Interviewer: The target is the HTH-type transcriptional regulator SarZ, from Bacillota.

Target sequence: MDKDLLNDMVVDLFHGISYEEEKAVITEEFKDISNKDLHIIDVIGIKQPKNMSSIAKDLNITVGTLTIAINNLLKKGYVKRKRGEKDRRVVYISLSEKGRRAYKHHQDFHREMIRGLLEPLNEEEEKMLIRVMQYFHDYYKKKK

Starting minibinder: SEERKERVFERVVAAGELILRRIEEAGERPTPSTWFKVFVVAYYLTRALLAEIAEEEAAEAAQ

In silico complex, binder last:
């Protein structure tokens, strides 16, 4: 398999997975959600509220651009906005109850897919896949 | 056989790096969805390539 063919296969698989992911999350409750919305929801997460600067940095966009996206998510009912108690100039973002359900639904899709994929693996396949995923885990930690 | 497995590792890693390069070119950072995609690509390539070397080695043993 040559390098150009491998590149095309990976790109096609990536797009196909992205399409299935978006399709799986779009339901009657989340009918207006896009991959962009999901990306922002994932960055906000379900732990502690995050300030606007932190979210913008994680998304690699300006705070101004993020403000537009957050206002849209507010209108759709996925996020909440609250000013800081100590410094009222700081704006914190968290997921609403609807946003938390969208986040969970998305993570459940990933978890269920992975579980199904892992079930039929033999020992050799499992060892290699763990080795590959460990490589990316270590690589990513070093870049931070 | 270990040499062939090392080549499998290298090729699967290369595929995952293509995904990461694509999101970097879009100006984005990896998300849980990004890592899910890396996992799925790595999964299918690992299985395909290991099956390929198993077939090659079986054919060699039959000679």
């Amino acid at each position: 398999m040559d390098k150009d063919l491998l590149n095309d296969m990976v790109v096609d698989l990536f797009h196909g997975i992205s399409y299935e992911e978006e399709k799986a999350v779009i339901t009657e409750e989340f009918k207006d959600i896009s991959n962009k919305d999901l990306h922002i929801i994932d960055v906000i997460g379900i732990k502690q509220p995050k300030n606007m600067s932190s979210i913008a940095k994680d998304l690699n966009i300006t705070v101004g651009t993020l403000t537009i996206a957050i206002n849209n998510l507010l209108k759709k009912g996925y996020v909440k906005r609250k000013r800081g108690e100590k410094d009222r100039r700081v704006v914190y973002i968290s997921l609403s109850e609807k946003g938390r359900r969208a986040y969970k639904h998305h993570q459940d899709f990933h978890r269920e897919m992975i579980r199904g994929l892992l079930e039929p693996l033999n020992e050799e396949e499992e060892k290699m896949l763990i080795r590959v995923m460990q490589y990316f885990h270590d690589y990513y930690k070093k870049k931070k | 056989s270990e040499e062939r497995k090392e080549r499998v590792f290298e090729r699967v890693v290369a595929a995952g790096e293509l995904i990461l390069r694509r999101i970097e070119e879009a100006g984005e950072r990896p998300t849980p969805s990004t890592w899910f995609k890396v996992f799925v690509v790595a999964y299918y390539l690992t299985r395909a390539l290991l099956a390929e070397i198993a077939e090659e080695e079986a054919a060699e043993a039959a000679q």

Designer: Every structure and outcome here is a computed prediction, and nothing is measured.

Interviewer: How would you categorise the binder mutations Phe36Glu and Tyr43Asp: affinity-enhancing, reducing or neutral?

Designer: Strongly affinity-reducing, by prediction. Binder Phe36 sits among the target's Ile17, Phe109, His110, Met113 and Ile114, while Tyr43 lies against target leucines and hydrogen-bonds to the backbone of Leu117. The mutant has no reliable modelled placement, plausibly because burying carboxylates on such greasy surfaces is costly.

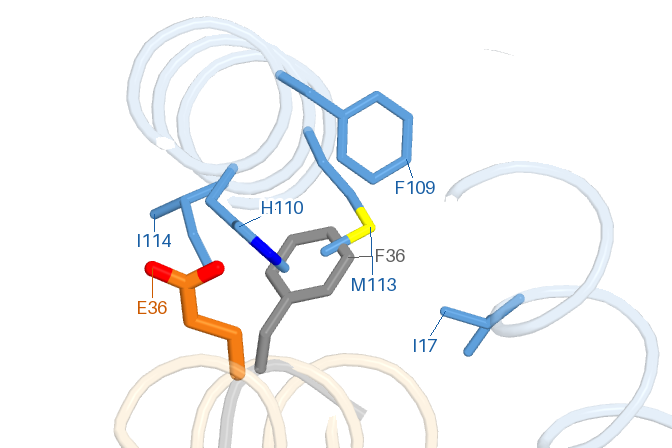
Phe36Glu, with the old side chain in gray, the new one in orange, and target Ile17, Phe109, His110, Met113 and Ile114 in blue. In every panel, a dashed line is a polar contact in that particular model; the description keeps to bonds found in a majority of the models.

Interviewer: Would Phe9Leu, Val38Ile and Arg47Glu help or hurt the interaction?

Designer: They are predicted to hurt badly. Originally, binder Phe9 covers target Met128, Arg131, Val132 and Tyr135, Val38 meets target Phe136, and Arg47 forms a salt bridge with target Glu125. The new contacts are uncertain, but losing the ring and facing an acid with another acid could both contribute.

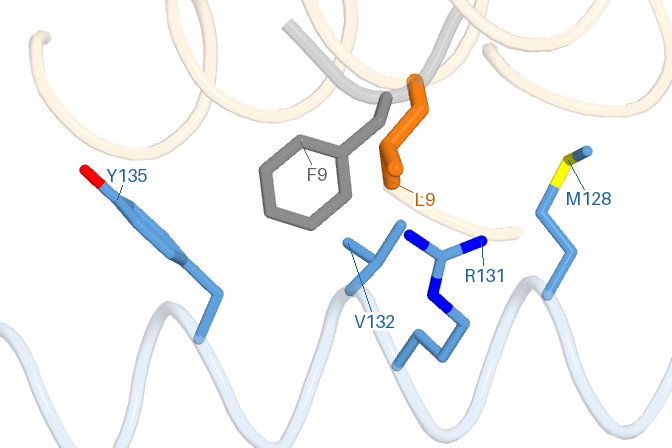
Phe9Leu beside target Met128, Arg131, Val132 and Tyr135.

Interviewer: Phe9Ala, Leu18Arg and Ile23Phe: keep or toss?

Designer: Toss; predicted binding worsens. Alanine only grazes the patch that binder Phe9 covers, and Arg18 gives up the leucine's contact with target Asn7 and Val10. Binder position 23 has no stable partner before or after. Binder Glu17 also slips off target Phe136, so lost packing is a likely explanation.

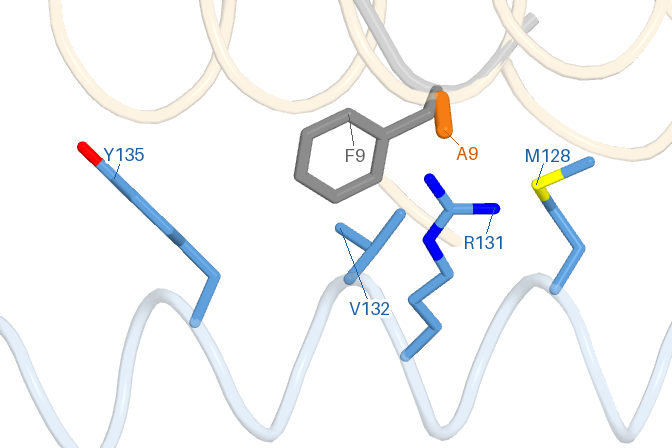
Phe9Ala with target Met128, Arg131, Val132 and Tyr135.

Interviewer: Which category fits Phe9Gln, Pro32His and Phe36Thr?

Designer: Affinity-reducing, with a large predicted drop. Binder Pro32 only brushes the target, but the phenylalanines each fill a broad, largely nonpolar site. Polar replacements probably cover those sites poorly, although the complex is too uncertain to show what they touch.

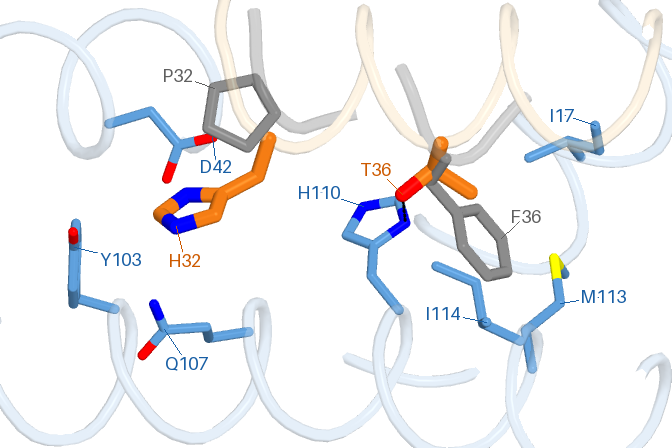
Phe36Thr and Pro32His near target Ile17, Asp42, Gln107, His110 and Ile114.

Interviewer: Does Phe9Gln help or hurt when paired with Val12Ile?

Designer: The pair hurts greatly in the prediction. Binder Gln9 retains only target Arg131 from the ring's former neighbours, while Ile12 meets target Val132 just as valine does. The salt bridge from binder Glu6 to target Arg131 disappears too. I suspect the missing ring, but the larger residue at 12 may share the blame.

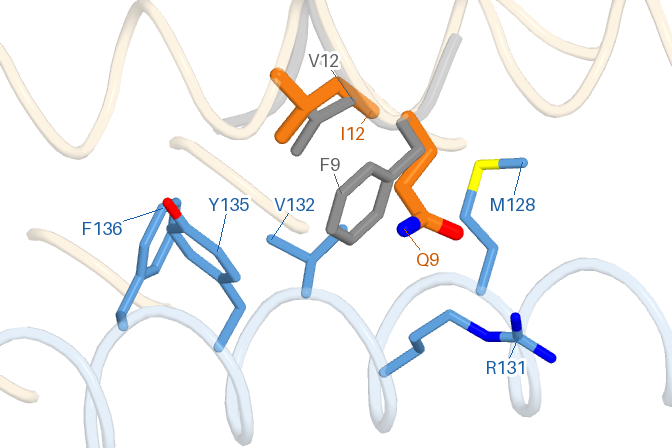
Phe9Gln and Val12Ile facing target Met128, Arg131, Val132, Tyr135 and Phe136.

Interviewer: Would you keep or toss Lys5Ala with Phe39Gln?

Designer: Toss; binding is expected to weaken. Binder Lys5 loses its salt bridge to target Glu124. Binder Phe39 nestles among target Ile114, Leu117, Leu118, Leu129 and Met133, whereas glutamine hardly reaches that hydrophobic pocket. Binder Val40 and Thr46 pick up some packing, apparently too little to compensate.

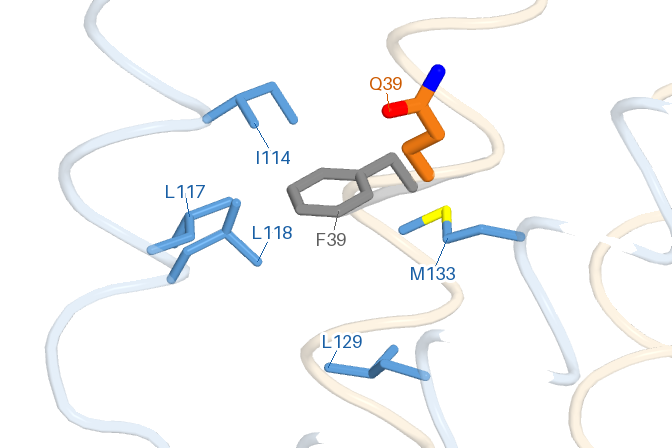
Phe39Gln among target Ile114, Leu117, Leu118, Leu129 and Met133.

Interviewer: How do you classify Arg11Met, Gly16Tyr and Val40Trp?

Designer: As sharply reducing predicted affinity. Binder Arg11 makes only glancing contact, Gly16 lies near target Phe136, and Val40 rests on target Ile17. No dependable arrangement emerges afterwards. Large rings in place of small residues may keep the binder's helices from settling against the target.

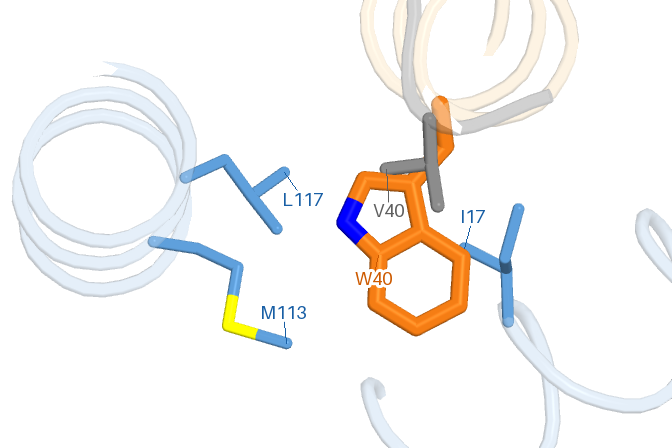
Val40Trp beside target Ile17, Met113 and Leu117.

Interviewer: Would Ala42Val and Leu50Phe help or hurt?

Designer: Neither, really; predicted binding is about the same, so the starting design stays. Binder Val42 fits more closely against target Leu129, Val132 and Met133 than alanine does, and Phe50 keeps the leucine's partners. Meanwhile, binder Leu45 loses target Leu6. Closer packing in one spot need not improve the whole interface.

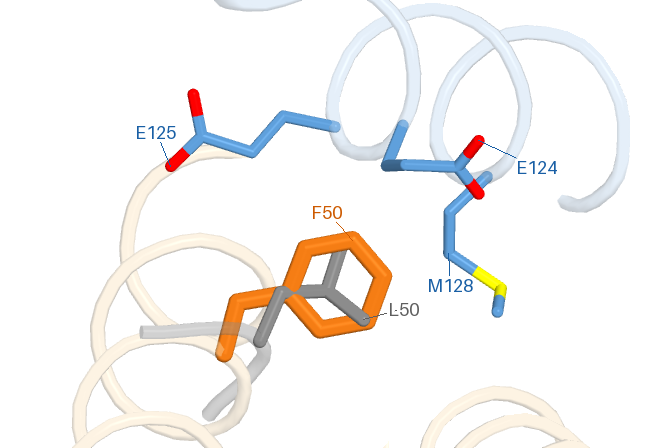
Leu50Phe against target Glu124, Glu125 and Met128.

Interviewer: Arg22Leu, Lys37Arg and Arg47Tyr: keep or toss, binding-wise?

Designer: Toss; computed binding is far worse. Binder Arg22 contributes little contact, but Lys37 runs along target Phe14 and Ile17, hydrogen-bonds to Ser18 and pairs with Glu21. Arginine's broader tip may fit poorly there, and tyrosine at binder position 47 cannot preserve the salt bridge to target Glu125. Without a trustworthy mutant complex, both remain guesses.

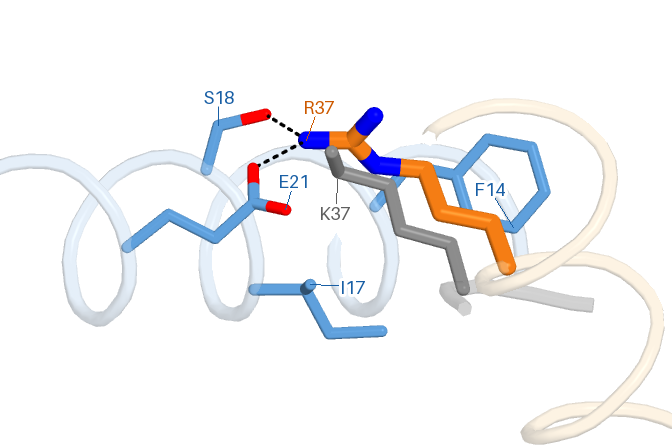
Lys37Arg with target Phe14, Ile17, Ser18 and Glu21.

Interviewer: Are Val13Trp, Lys37Asn and Leu50Tyr enhancing, reducing or neutral?

Designer: They greatly reduce modelled affinity. Binder Trp13 adds contact with target Phe136, but Glu17 loses its hold on that residue and on target Tyr135, perhaps crowded out. The short, neutral Asn37 drops the links to target Ser18 and Glu21, and Tyr50 no longer touches target Glu124. Any of these losses could matter.

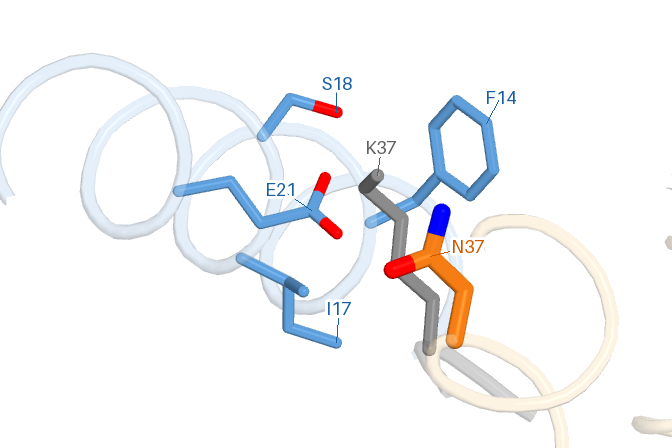
Lys37Asn beside target Phe14, Ile17, Ser18 and Glu21.

Interviewer: Do Arg11Leu, Arg29Lys and Pro32Arg help or hurt?

Designer: They help predicted binding, and this candidate becomes the best design so far. At the start of the binder's second helix, where proline only skims the target, Arg32 forms a salt bridge with target Asp42 and leans on Gln107. Binder position 11 stays marginal, and 29 still touches target Asp58. The long, positive arginine is the likeliest contributor, though its effect is not isolated.

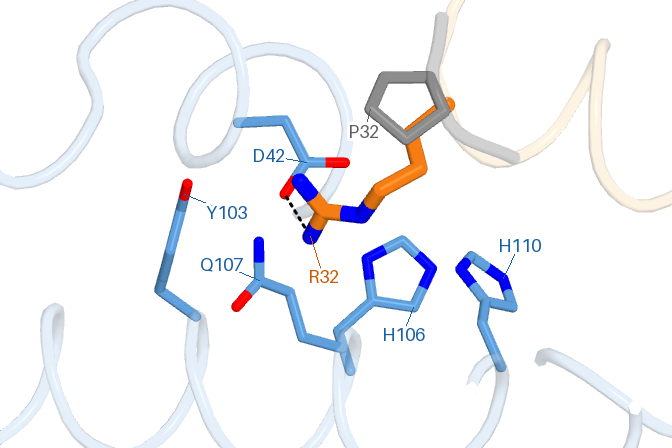
Pro32Arg near target Asp42, Tyr103, His106, Gln107 and His110.

Interviewer: On that background, do you keep or toss Phe36Ser, Val41Leu and Thr46His?

Designer: Toss; predicted binding falls steeply. Serine is probably too small and polar for the site binder Phe36 fills. Binder Val41 and Thr46 already touch target Leu13 and Met128, respectively, so larger replacements might crowd them. The mutant's placement is too doubtful to tell.

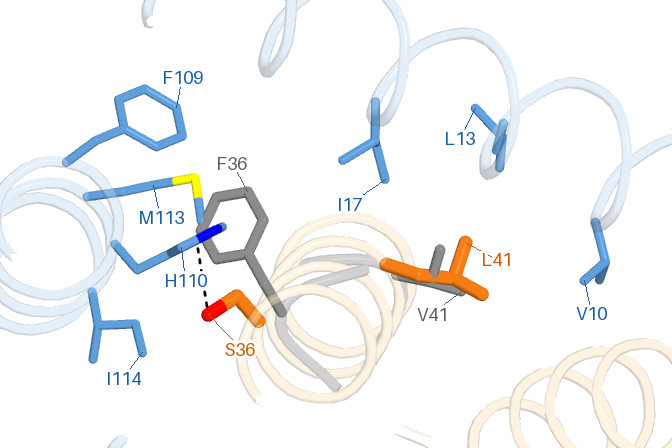
Phe36Ser and Val41Leu with target Val10, Leu13, Ile17, Phe109 and Met113.

Interviewer: What category do Leu20Asn, Phe39Tyr and Leu50Val fall into?

Designer: Affinity-reducing, and heavily so in the prediction. Binder Leu20 normally contacts target Phe136, and Leu50 lies by target Met128; these mutations make one polar and the other shorter. Tyr39 would bring a hydroxyl into a pocket of nonpolar side chains. That seems unfavorable, but no clear bound arrangement confirms it.

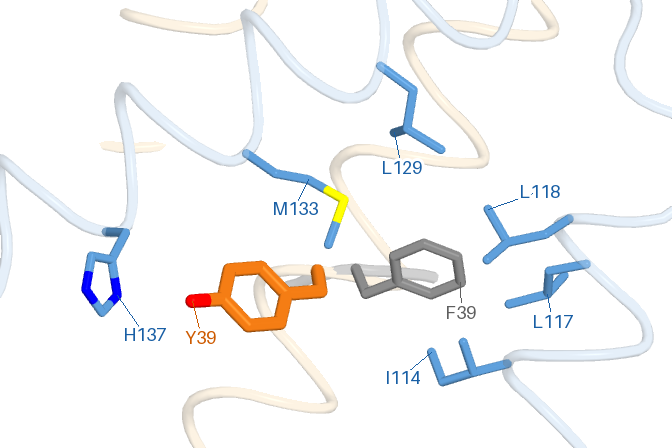
Phe39Tyr among target Ile114, Leu117, Leu118, Leu129, Met133 and His137.

Interviewer: Would Glu6Arg, Arg22Leu and Tyr44Ser help or hurt?

Designer: Neither, as modelled, and they are not carried forward. Binder position 6 loses its salt bridge with target Arg131, position 44 leaves target Leu117, and position 22 remains a light contact. This suggests that some visible interactions, even a salt bridge, are dispensable.

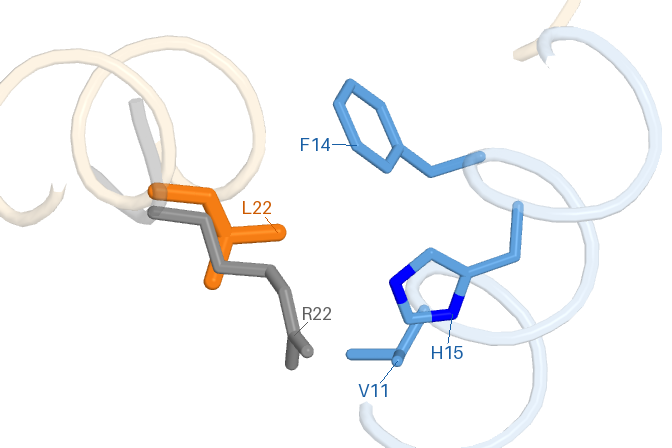
Arg22Leu near target Val11, Phe14 and His15.

Interviewer: Val12Ala with Thr31Asn: keep or toss?

Designer: Keep; predicted binding improves, making this the best design so far. In the binder's loop, Asn31 preserves threonine's contact with target His39 and adds a hydrogen bond, which suits its amide. Binder Ala12 still touches target Val132, and Val38 gains target Met133. The new bond, a closer fit, or both could explain the gain.

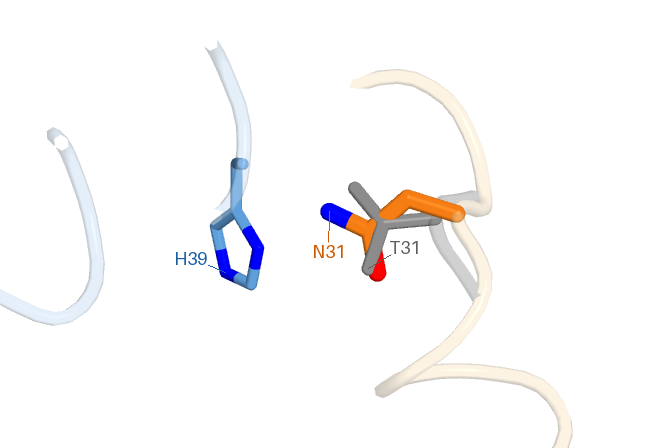
Thr31Asn beside target His39.

Interviewer: How would you categorise Phe9Trp and Val13Leu?

Designer: Strongly affinity-reducing, according to the prediction. Binder Phe9 and Val13 sit a helical turn apart, and both touch target Tyr135. Enlarging them together may overfill that space, although the resulting complex is unresolved. Staying aromatic and hydrophobic does not appear to be enough.

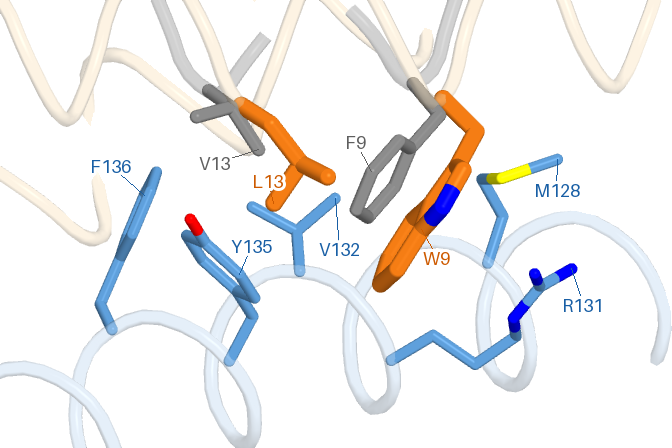
Phe9Trp and Val13Leu facing target Met128, Arg131, Val132, Tyr135 and Phe136.

Interviewer: Do Val8Ile, Ser33Met and Ala42Glu help or hurt?

Designer: They are expected to hurt a great deal. Binder Ile8 keeps target Met128, but Met33 trades serine's hydrogen bond to target Glu21 for contact with Asn35, His39 and His106. Binder Glu42 presses a charge against target Val132 and Met133, which is probably costly. Binder Arg22 and Ile23 also lose contact with target Phe14.

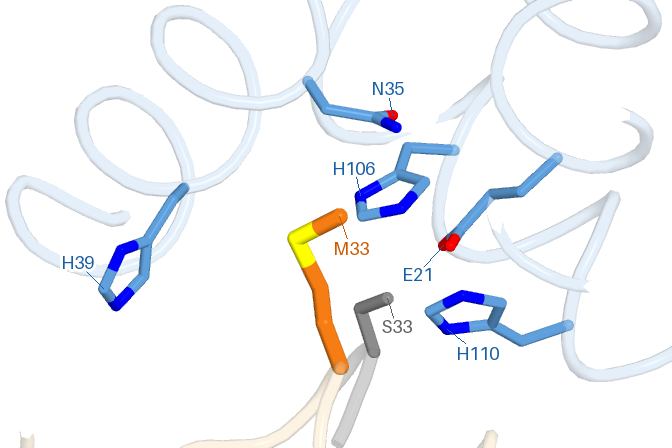
Ser33Met with target Glu21, Asn35, His39, His106 and His110.

Interviewer: Glu17Lys and Glu24Lys: keep or toss?

Designer: Either; computed binding is essentially unchanged, and both glutamates stay. Binder Lys17 still hydrogen-bonds to target Tyr135 and touches Phe136, suggesting that reach matters more than charge there. Binder position 24, previously without a stable partner, now puts a positive charge near target Lys143, with no evident net penalty.

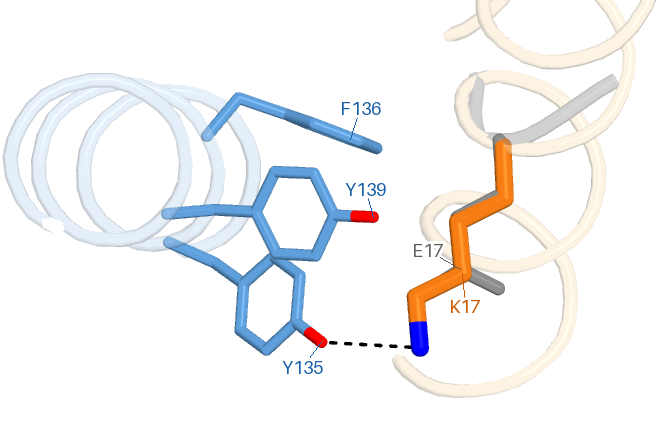
Glu17Lys beside target Tyr135, Phe136 and Tyr139.

Interviewer: Are Lys5Glu and Phe36Arg enhancing, reducing or neutral?

Designer: Reducing, with a large loss of predicted affinity. Binder Glu5 would face target Glu124 with a like charge in place of a salt bridge, and Arg36 would bring a charge into the phenylalanine's mostly nonpolar site. Either could explain why no convincing complex emerges.

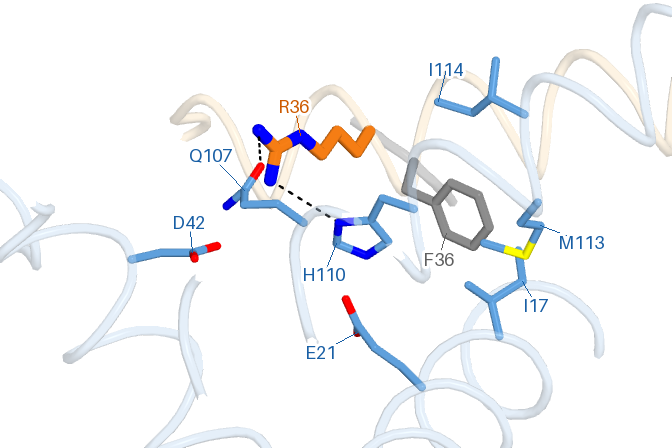
Phe36Arg near target Ile17, Glu21, His110, Met113 and Ile114.

Interviewer: Which design is best overall?

Designer: The one carrying Arg11Leu, Val12Ala, Arg29Lys, Thr31Asn and Pro32Arg. It is predicted to bind far better than the start, with a confidently modelled interface.

Its sequence is: SEERKERVFELAVAAGELILRRIEEAGEKPNRSTWFKVFVVAYYLTRALLAEIAEEEAAEAAQ

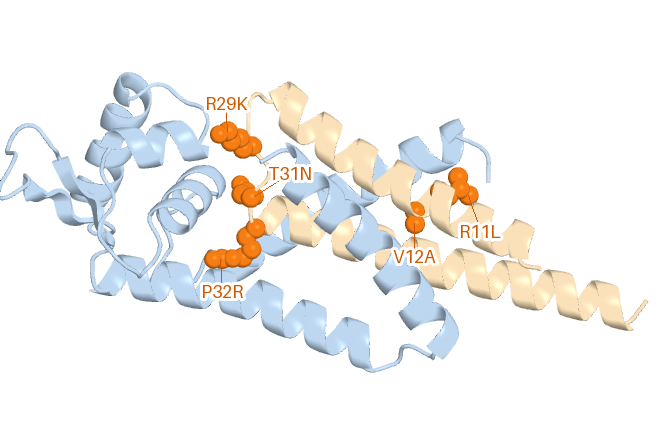
The whole final complex, with the target pale blue, the binder pale orange, and side chains that differ from the start as orange spheres.

Interviewer: What does this target want from a binder?

Designer: The predictions favor a closely fitted hydrophobic core. Binder Phe9 lies along the target helix from Met128 to Tyr135, Phe36 sits between target Ile17 and Ile114, and Phe39 and Tyr43 cover the leucine-rich patch around target Leu117. Every candidate altering one of these fares worse, though always with more than one mutation involved.

Around that core, they favor matched polar partners: binder Lys5, Lys37 and Arg47 opposite target Glu124, Glu21 and Glu125, respectively, and a small hydrogen-bonding serine at 33. The improved candidates add an arginine at 32 that reaches target Asp42 and an asparagine at 31 that bonds to target His39, alongside a small alanine at 12. Binder positions 6, 17 and 44 appear more forgiving.

The predictions argue against putting charged or polar groups into the core, reversing the charges that face the target's glutamates, or adding much bulk at binder positions 13, 16 and 40. They favor preserving the aromatic core and extending polar contacts where the loop meets the second helix.